A methionine just ahead of the C-terminal Ala-Gly-Gly tail marked the antibody-binding site on ThiS, a sulfur carrier protein from a Gemmatimonadota bacterium. All structures and binding outcomes described here came from computation, and none was measured.

Target sequence: MGECIVNGKARPLGSPVALLSLLSDLGLESRWALIELNGEPVDRASYDSTMIQDGDRLEIATPMAGG

Starting antibody Fv: VH: QVQLVQSGAEVKKPGSSVKVSCKASGGTFRKVPTGWVRQAPGQGLEWVGSVISGYGEVNYARKFQGRVTITADKSSNIAYMELTSLRFEDTAVYYCARRLAGVDYGEVLRIGNGYDVWGQGTTVTVSS VL: QSALTQPPSASGSPGQSVTISCTGTYNDVGREGYFSWYQQHAGKVPKLMIFEDSKRPSGVPDRFSGSKSGNTASLTVSGLQAEDEADYYCSSIIEGSYNTVFGGGTKLTVL

Co-folded model of the target and the binder:
Amino acid sequence: MGECIVNGKARPLGSPVALLSLLSDLGLESRWALIELNGEPVDRASYDSTMIQDGDRLEIATPMAGG
Amino acid sequence: QVQLVQSGAEVKKPGSSVKVSCKASGGTFRKVPTGWVRQAPGQGLEWVGSVISGYGEVNYARKFQGRVTITADKSSNIAYMELTSLRFEDTAVYYCARRLAGVDYGEVLRIGNGYDVWGQGTTVTVSS
Amino acid sequence: QSALTQPPSASGSPGQSVTISCTGTYNDVGREGYFSWYQQHAGKVPKLMIFEDSKRPSGVPDRFSGSKSGNTASLTVSGLQAEDEADYYCSSIIEGSYNTVFGGGTKLTVL
């Protein structure tokens, strides 16, 4: 139905999702994940109040670590 | 091919500040760390900090917190390291270096370790 | 005192193999993080030799190999040559972070 773009790849959205839920689905720890939403860095203090909606563009990074 | 070119040597007095620049050519540095590493005469490599300008992420080694500021100018591909309250023991060669690009695992860029491109170094001498 | 401990020196004769160890201190260094290794000749910038514990960048000879067991990384230089005489630094990240640490360095002498 709707979708967002994550690192250039479309991701289906049935409804708006919490950023923290999206990070959990990707297996990422919010304390280390880096987020750019629609061209702007997201402050980590704002992660728990950020919603991802249809048409949003995300660039997500995390450290490469074993385990 | 990517190159990192640093500003020239500096001679500074104790208590002053120094700002070293690092210009990247041959690609963007927005999404990968640019790190700062120093080496005092006859000593080993010491990490000072890094910046990933596209995410506003700046990290400092604990030893330097409060005295170092690392910034980047995305439009010119230049990173900066400023060290304040200089002491004689801050005499060192200061390198900038770029970390290897991450491996994209679908929807996530994983930022790798290892600095594969190094600047030529900037000698900072703190002398009275 | 570095969070990564290396022997200060190592030596070998041409054609031999030498292994340099690098051990992380407790908890957040070296245990689950990747190691990298750098070679530095006198007066030169460091060169990346090994990343992600055991991978070689393009142009690094396969006689340089890396491995990891627990929180200890090893760099092995086989078929030792005179040009391998240099300082060698291990490096790792604090687990789950962007912070880097370097070992104190090992001076490799070729006899």

Heavy- and light-chain residues carry the prefixes H: and L: and are numbered sequentially along each chain, while target residues have no prefix. Each mutant was built on, and compared with, the best design so far, termed the parent.

In the starting model, CDR-H3 paired its backbone with Ile60, Thr62 and Met64, and CDR-H2 covered the strand residues around Leu34. CDR-H1 formed salt bridges to Glu36 and Glu59, while the light chain contacted Trp32 and the tail.

H:Y55L + H:I111P + L:S97H appeared to impair predicted binding severely, and no reliable pose emerged. In the parent, H:Tyr55 of CDR-H2 lay across Leu34, Ile35, Glu36, Glu59 and Ala61, and H:Ile111 of CDR-H3 made backbone hydrogen bonds with Thr62 and Met64. Leucine offers less surface and proline lacks an amide hydrogen, so either could have unseated the antibody.

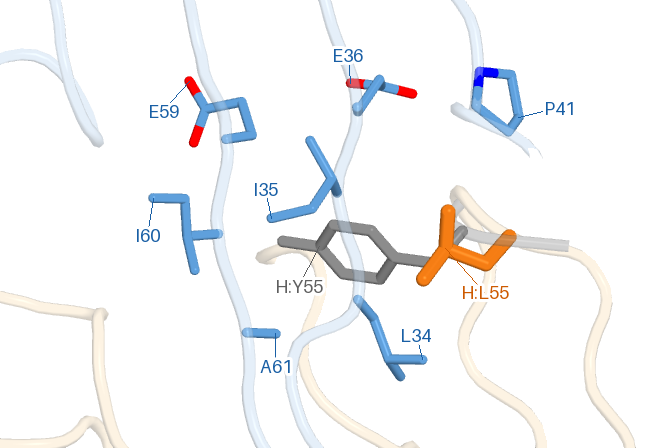
H:Y55L near Leu34, Glu36 and Glu59, with the old side chain gray, the new one orange and target residues blue. In every panel, a dashed line is a polar contact in that particular model; the description keeps to bonds found in a majority of the models.

H:R99G + H:E107D + L:N99Y probably left the modelled antibody binding much more tightly, and this mutant became the parent. In CDR-H3, H:Glu107 had contacted Val6, Leu26 and Arg11, whereas the shorter aspartate formed a salt bridge with Lys9. In CDR-L3, L:Tyr99 packed against Trp32 where asparagine had made no lasting contact, and L:Tyr98 joined it. This aromatic cluster plausibly helped, although an indirect effect of H:Gly99, which lay off the interface, remained possible.

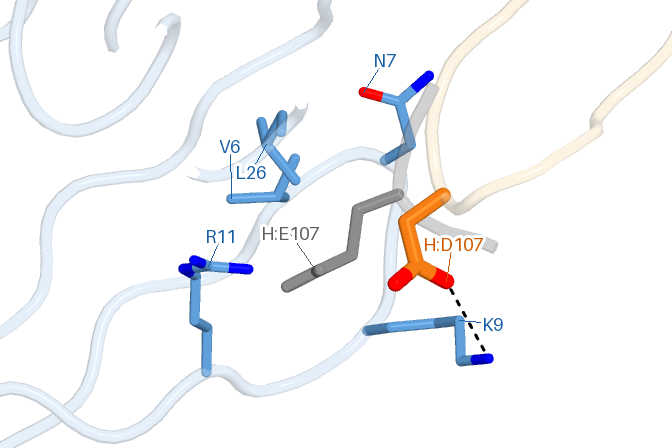
H:E107D near Val6, Lys9, Arg11 and Leu26.

Against the new parent, H:Y55W + H:I111F + L:G96V was predicted to bind far worse. H:Trp55 kept most of the tyrosine's packing and hydrogen-bonded to the Glu59 backbone, and H:Phe111 preserved the backbone pairing. L:Val96 in CDR-L3 exchanged the glycine's backbone hydrogen bond to Trp32 for packing on Pro63 and Ala65, while H:Asp107 lost Lys9. Three larger side chains may have crowded the interface.

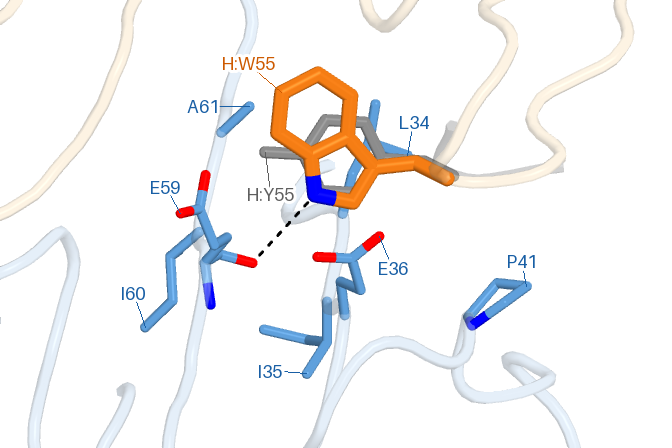
H:Y55W near Leu34, Glu36, Glu59 and Ala61.

For H:Y55S + H:R110F + L:G33L, the computed verdict was severe impairment, with no dependable pose. Serine removed the ring that had covered the Leu34 patch, a plausible cause. However, H:Arg110, which had rested against Thr62 and Met64, and L:Gly33, beside Gly66, were replaced at the same time.

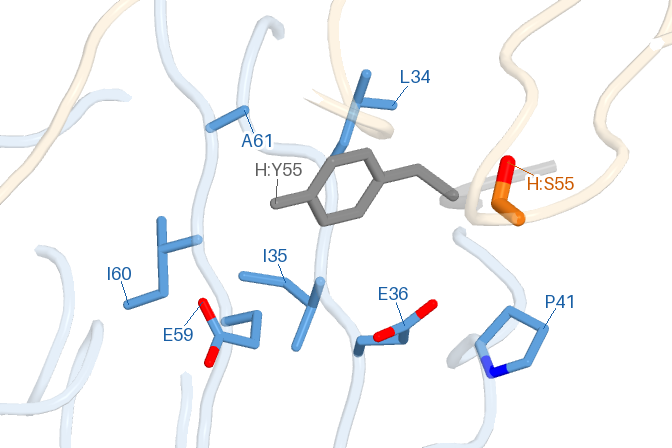
H:Y55S near Leu34, Glu36, Glu59 and Ala61.

Introducing H:R110L + H:I111E + L:E32N gave a decline in predicted binding. H:Leu110 retained Met64 but lost Thr62, and H:Asp107 shifted from Lys9 to Arg11. The backbone hydrogen bonds of H:Glu111 persisted, as did that from L:Asn32 in CDR-L1 to Gly66. Placing a carboxylate against nonpolar Ala61 may nevertheless have carried a desolvation cost.

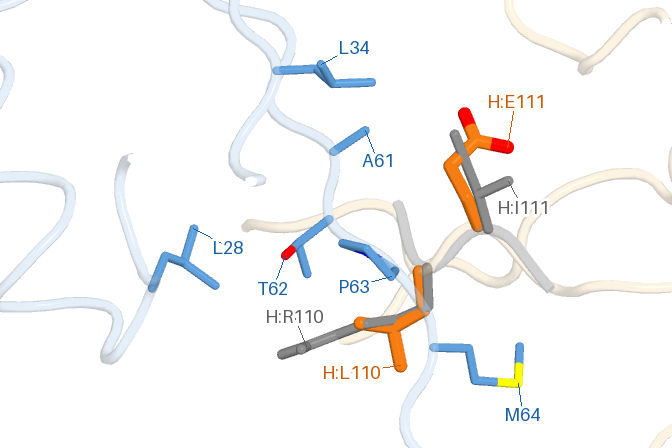
H:I111E and H:R110L near Ala61, Thr62 and Met64.

After H:Y55F + H:Y105I + L:I93R, the antibody likely bound more tightly in the model, and this mutant was carried forward as the parent. H:Phe55 kept all the tyrosine's packing partners, suggesting that the hydroxyl was dispensable. H:Ile105, like the tyrosine before it, made no stable contact, and L:Arg93 only grazed Pro63 and Met64. H:Val108 gained packing against Ala61 and Thr62, so the benefit may have come from a better-seated CDR-H3.

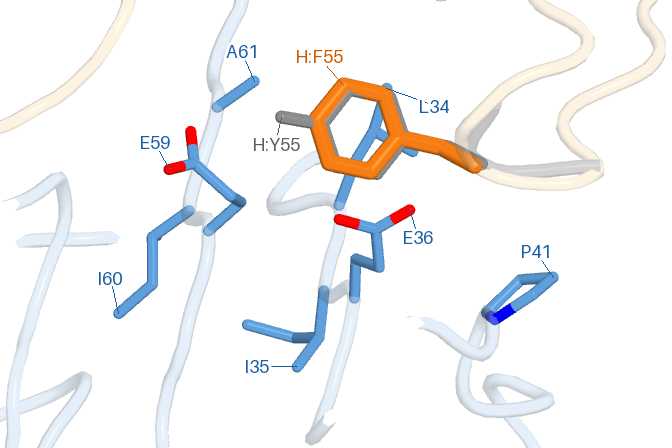
H:Y55F near Leu34, Ile35, Glu36, Glu59 and Ala61.

H:R30K + H:L109R + L:G96L appeared to weaken modelled binding greatly. H:Lys30 in CDR-H1 failed to keep the arginine's salt bridge with Glu36. H:Arg109 preserved the backbone pairing with Ile60 and Thr62 but brought a charge against Ala61. L:Leu96 packed on Pro63 and Ala65, as valine had, and L:Tyr98 lost Thr62, hinting that bulk at light-chain position 96 disturbed the loop.

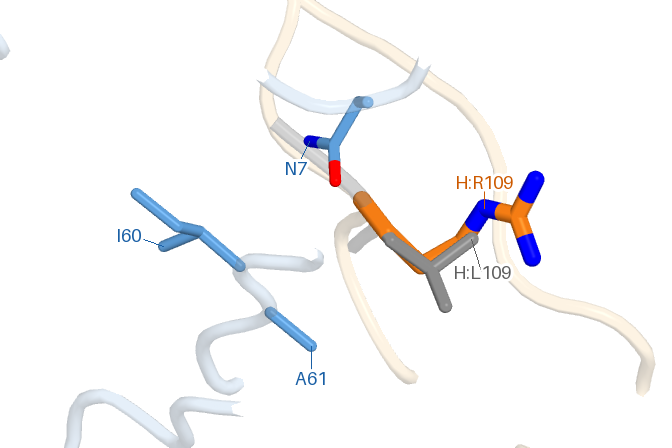
H:L109R near Asn7, Ile60 and Ala61.

H:D107E + L:E32I + L:G33N probably left predicted binding about as tight, and the parent was kept. Glutamate moved the salt bridge from Lys9 back to Arg11 and regained Val6 and Leu26, while H:Lys31 lost a salt bridge with Glu36. L:Ile32 kept the backbone hydrogen bond to Gly66, which L:Asn33 only brushed. The neutral result suggested that H:E107D had not been the main source of the earlier gain.

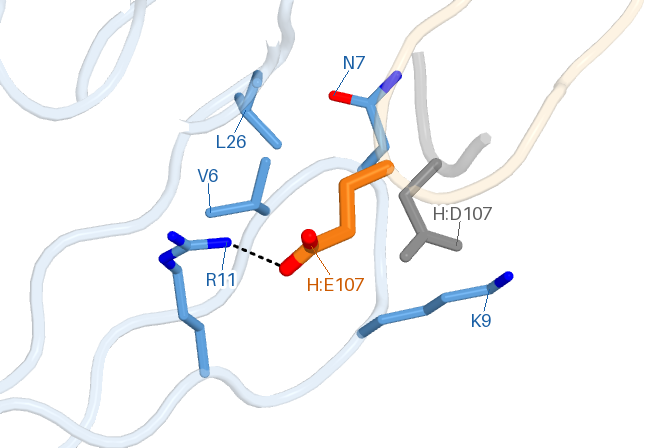
H:D107E near Val6, Lys9, Arg11 and Leu26.

Relative to the parent, H:G56S + H:D107N + L:Y98F was predicted to bind about equally well and was not adopted. H:Ser56 packed against Pro41, and H:Asn107 replaced the Lys9 salt bridge with hydrogen bonds to Val6 and Asn7. L:Phe98 lost the hydrogen bond to the Trp32 backbone but still packed on Trp32, Leu34, Thr62 and Pro63, although L:Tyr99 lost contact with Trp32. The ring at light-chain position 98 thus seemed more important than its hydroxyl.

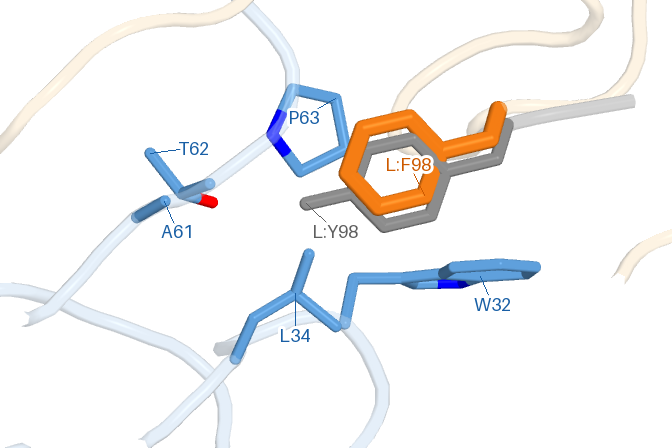
L:Y98F near Trp32, Leu34, Thr62 and Pro63.

With H:G112W + L:E32D + L:S97E, the computed verdict was impairment. H:Trp112 packed on Met64, which glycine had hardly reached, but H:Val103 lost that contact. L:Asp32 gave up the backbone hydrogen bond to Gly66, and L:Glu97 put a charge where serine had touched Trp32. The H:Lys31 bridge to Glu36 and the L:Tyr98 contact with Thr62 also disappeared, so the losses apparently outweighed the added packing.

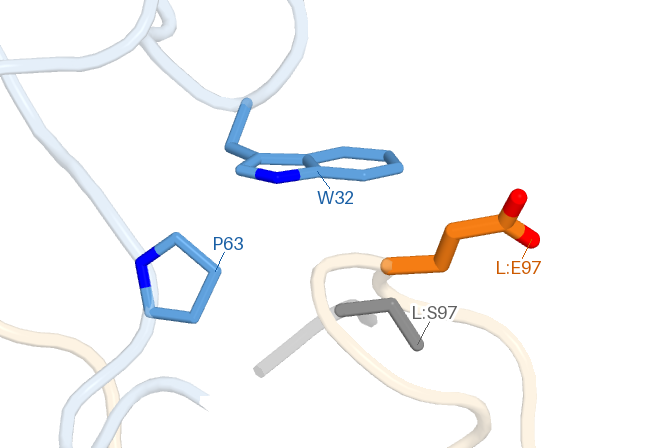
L:S97E near Trp32 and Pro63.

Introducing H:E57G + H:D107Y + H:V108I produced a drop in expected binding. Glycine removed the CDR-H2 glutamate's salt bridge with Arg44 and most of its contact with Leu34. H:Tyr107 packed on Lys9 without pairing with its charge, and H:Ile108 kept Leu28, Ile60 and Thr62 but lost Ala61. Since the Lys9 bridge had seemed replaceable, the loss at Arg44 or a poorer fit in CDR-H3 offered likelier explanations.

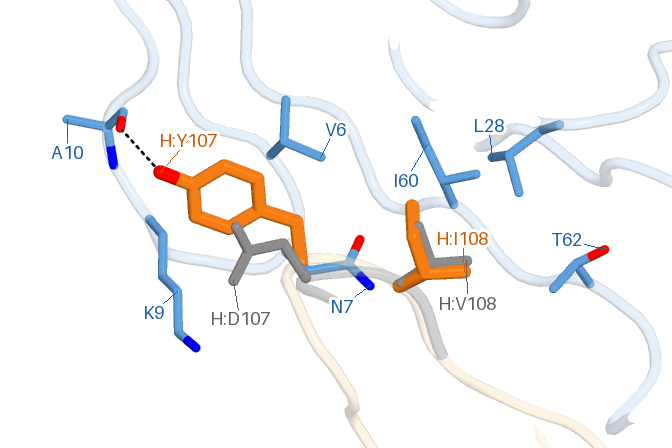
H:V108I and H:D107Y near Lys9, Leu28, Ile60 and Thr62.

After H:R30Y + L:R93Y + L:Y99M, the modelled antibody likely bound much more loosely. H:Tyr30 reduced the Glu36 salt bridge to a hydrogen bond, and L:Met99 lost the tyrosine's packing on Trp32. L:Tyr93 gained packing on Pro63, but the L:Tyr98 hydrogen bond moved from Trp32 to Thr62, and H:Asp107 left Lys9. Weaker anchoring at both Glu36 and Trp32 could account for the result.

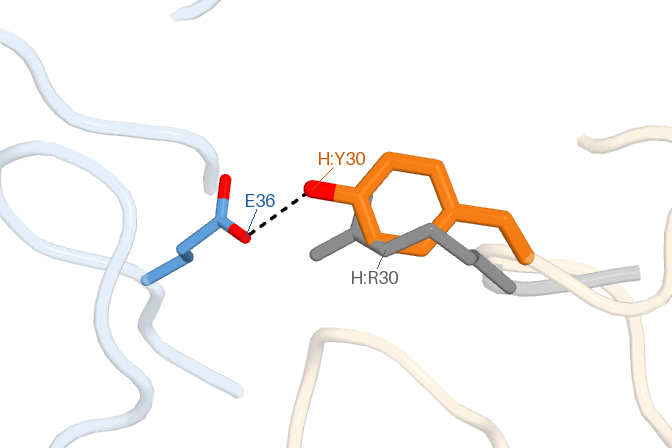
H:R30Y near Glu36.

H:F55L + L:G33A + L:R93N appeared to impair predicted binding sharply. H:Leu55 reached only Leu34, abandoning Ile35, Glu36, Glu59 and Ala61. L:Ala33 remained marginal to Gly66, and L:Asn93 lost the arginine's faint contacts. Together with the earlier leucine and serine mutants, this pointed to a need for a flat ring at heavy-chain position 55.

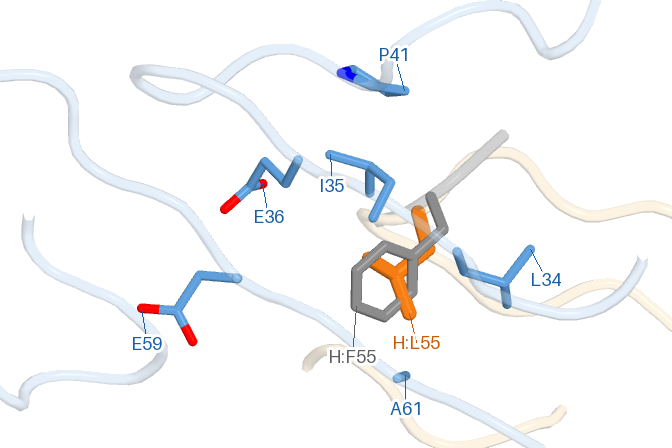
H:F55L near Leu34, Ile35, Glu36, Glu59 and Ala61.

H:G54I + L:Y34R + L:R93K probably left the antibody binding less tightly in the model. L:Tyr34 of CDR-L1 had supported Met64, Ala65 and Gly66, whereas arginine touched only Met64, and L:Lys93 made no lasting contact. H:Ile54 added packing on Glu36 and Glu59, but H:Lys31 lost its bridge to Glu36. Poorer support for the tail and nonpolar bulk beside these acids may both have contributed.

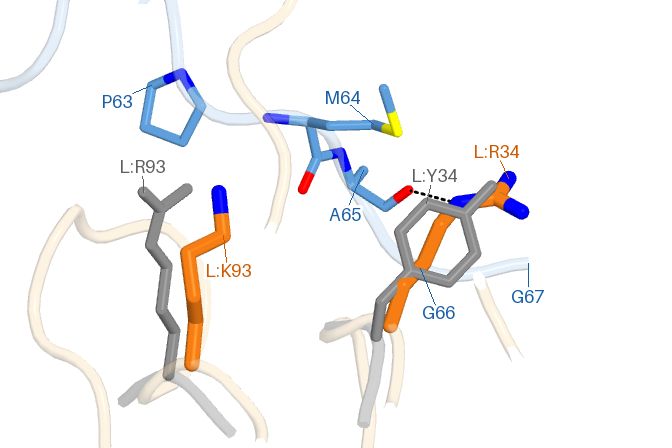
L:Y34R and L:R93K near Pro63, Met64, Ala65 and Gly66.

Compared with the parent, H:N59F + L:G33Q + L:S97W was predicted to bind far worse. H:Phe59 lost the asparagine's slight contact with Trp32, and L:Gln33 still only skimmed Gly66. L:Trp97 spread over Trp32, Leu34, Thr62 and Pro63, but L:Tyr98 lost Thr62 and L:Tyr99 lost Trp32. The indole seemed to compete for surface that the tyrosines already occupied.

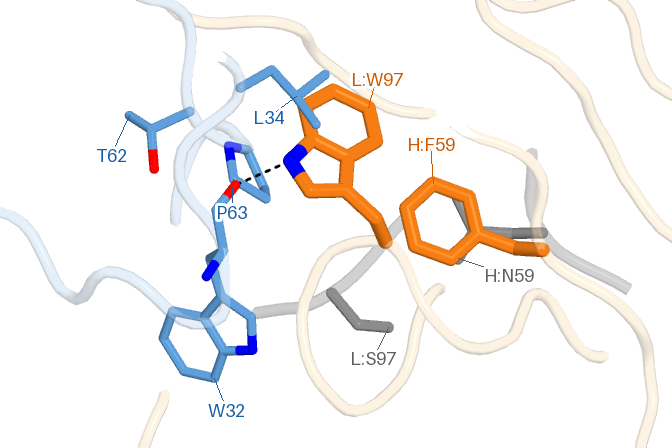
L:S97W and H:N59F near Trp32, Leu34, Thr62 and Pro63.

The best design overall was the sixth mutant, which differed from the start by H:Y55F + H:R99G + H:Y105I + H:E107D + L:I93R + L:N99Y. It was predicted to bind far better than the starting antibody, with a confidently modelled interface.

Final sequence: VH: QVQLVQSGAEVKKPGSSVKVSCKASGGTFRKVPTGWVRQAPGQGLEWVGSVISGFGEVNYARKFQGRVTITADKSSNIAYMELTSLRFEDTAVYYCARGLAGVDIGDVLRIGNGYDVWGQGTTVTVSS VL: QSALTQPPSASGSPGQSVTISCTGTYNDVGREGYFSWYQQHAGKVPKLMIFEDSKRPSGVPDRFSGSKSGNTASLTVSGLQAEDEADYYCSSRIEGSYYTVFGGGTKLTVL

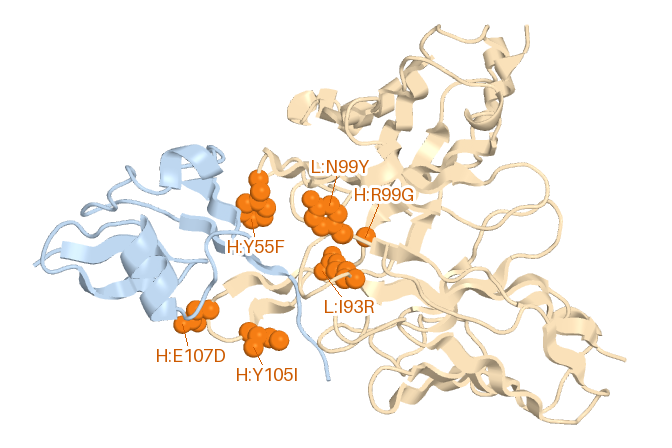
The whole final complex, with the target pale blue, the antibody pale orange and side chains that differ from the start as orange spheres.

Because substitutions were always made together, individual preferences remained inferences. The predictions favored backbone pairing of H:Leu109 and H:Ile111 with Ile60, Thr62 and Met64, with aliphatic side chains, including H:Val108, against Ala61 and H:Arg110 along Thr62 and Met64. They also favored phenylalanine or tyrosine at heavy-chain position 55 over the Leu34 patch, aromatic rings at light-chain positions 98 and 99 around Trp32, and L:Tyr34 against the tail. Complementary charges suited the rim, with H:Arg30 and H:Lys31 facing Glu36 and H:Glu57 facing Arg44, while heavy-chain position 107 accepted aspartate, glutamate or asparagine. The features to avoid, judging by the models, were a nonaromatic residue at heavy-chain position 55, proline or a charge against Ala61 in the paired CDR-H3 segment, and added bulk at light-chain positions 96 and 97.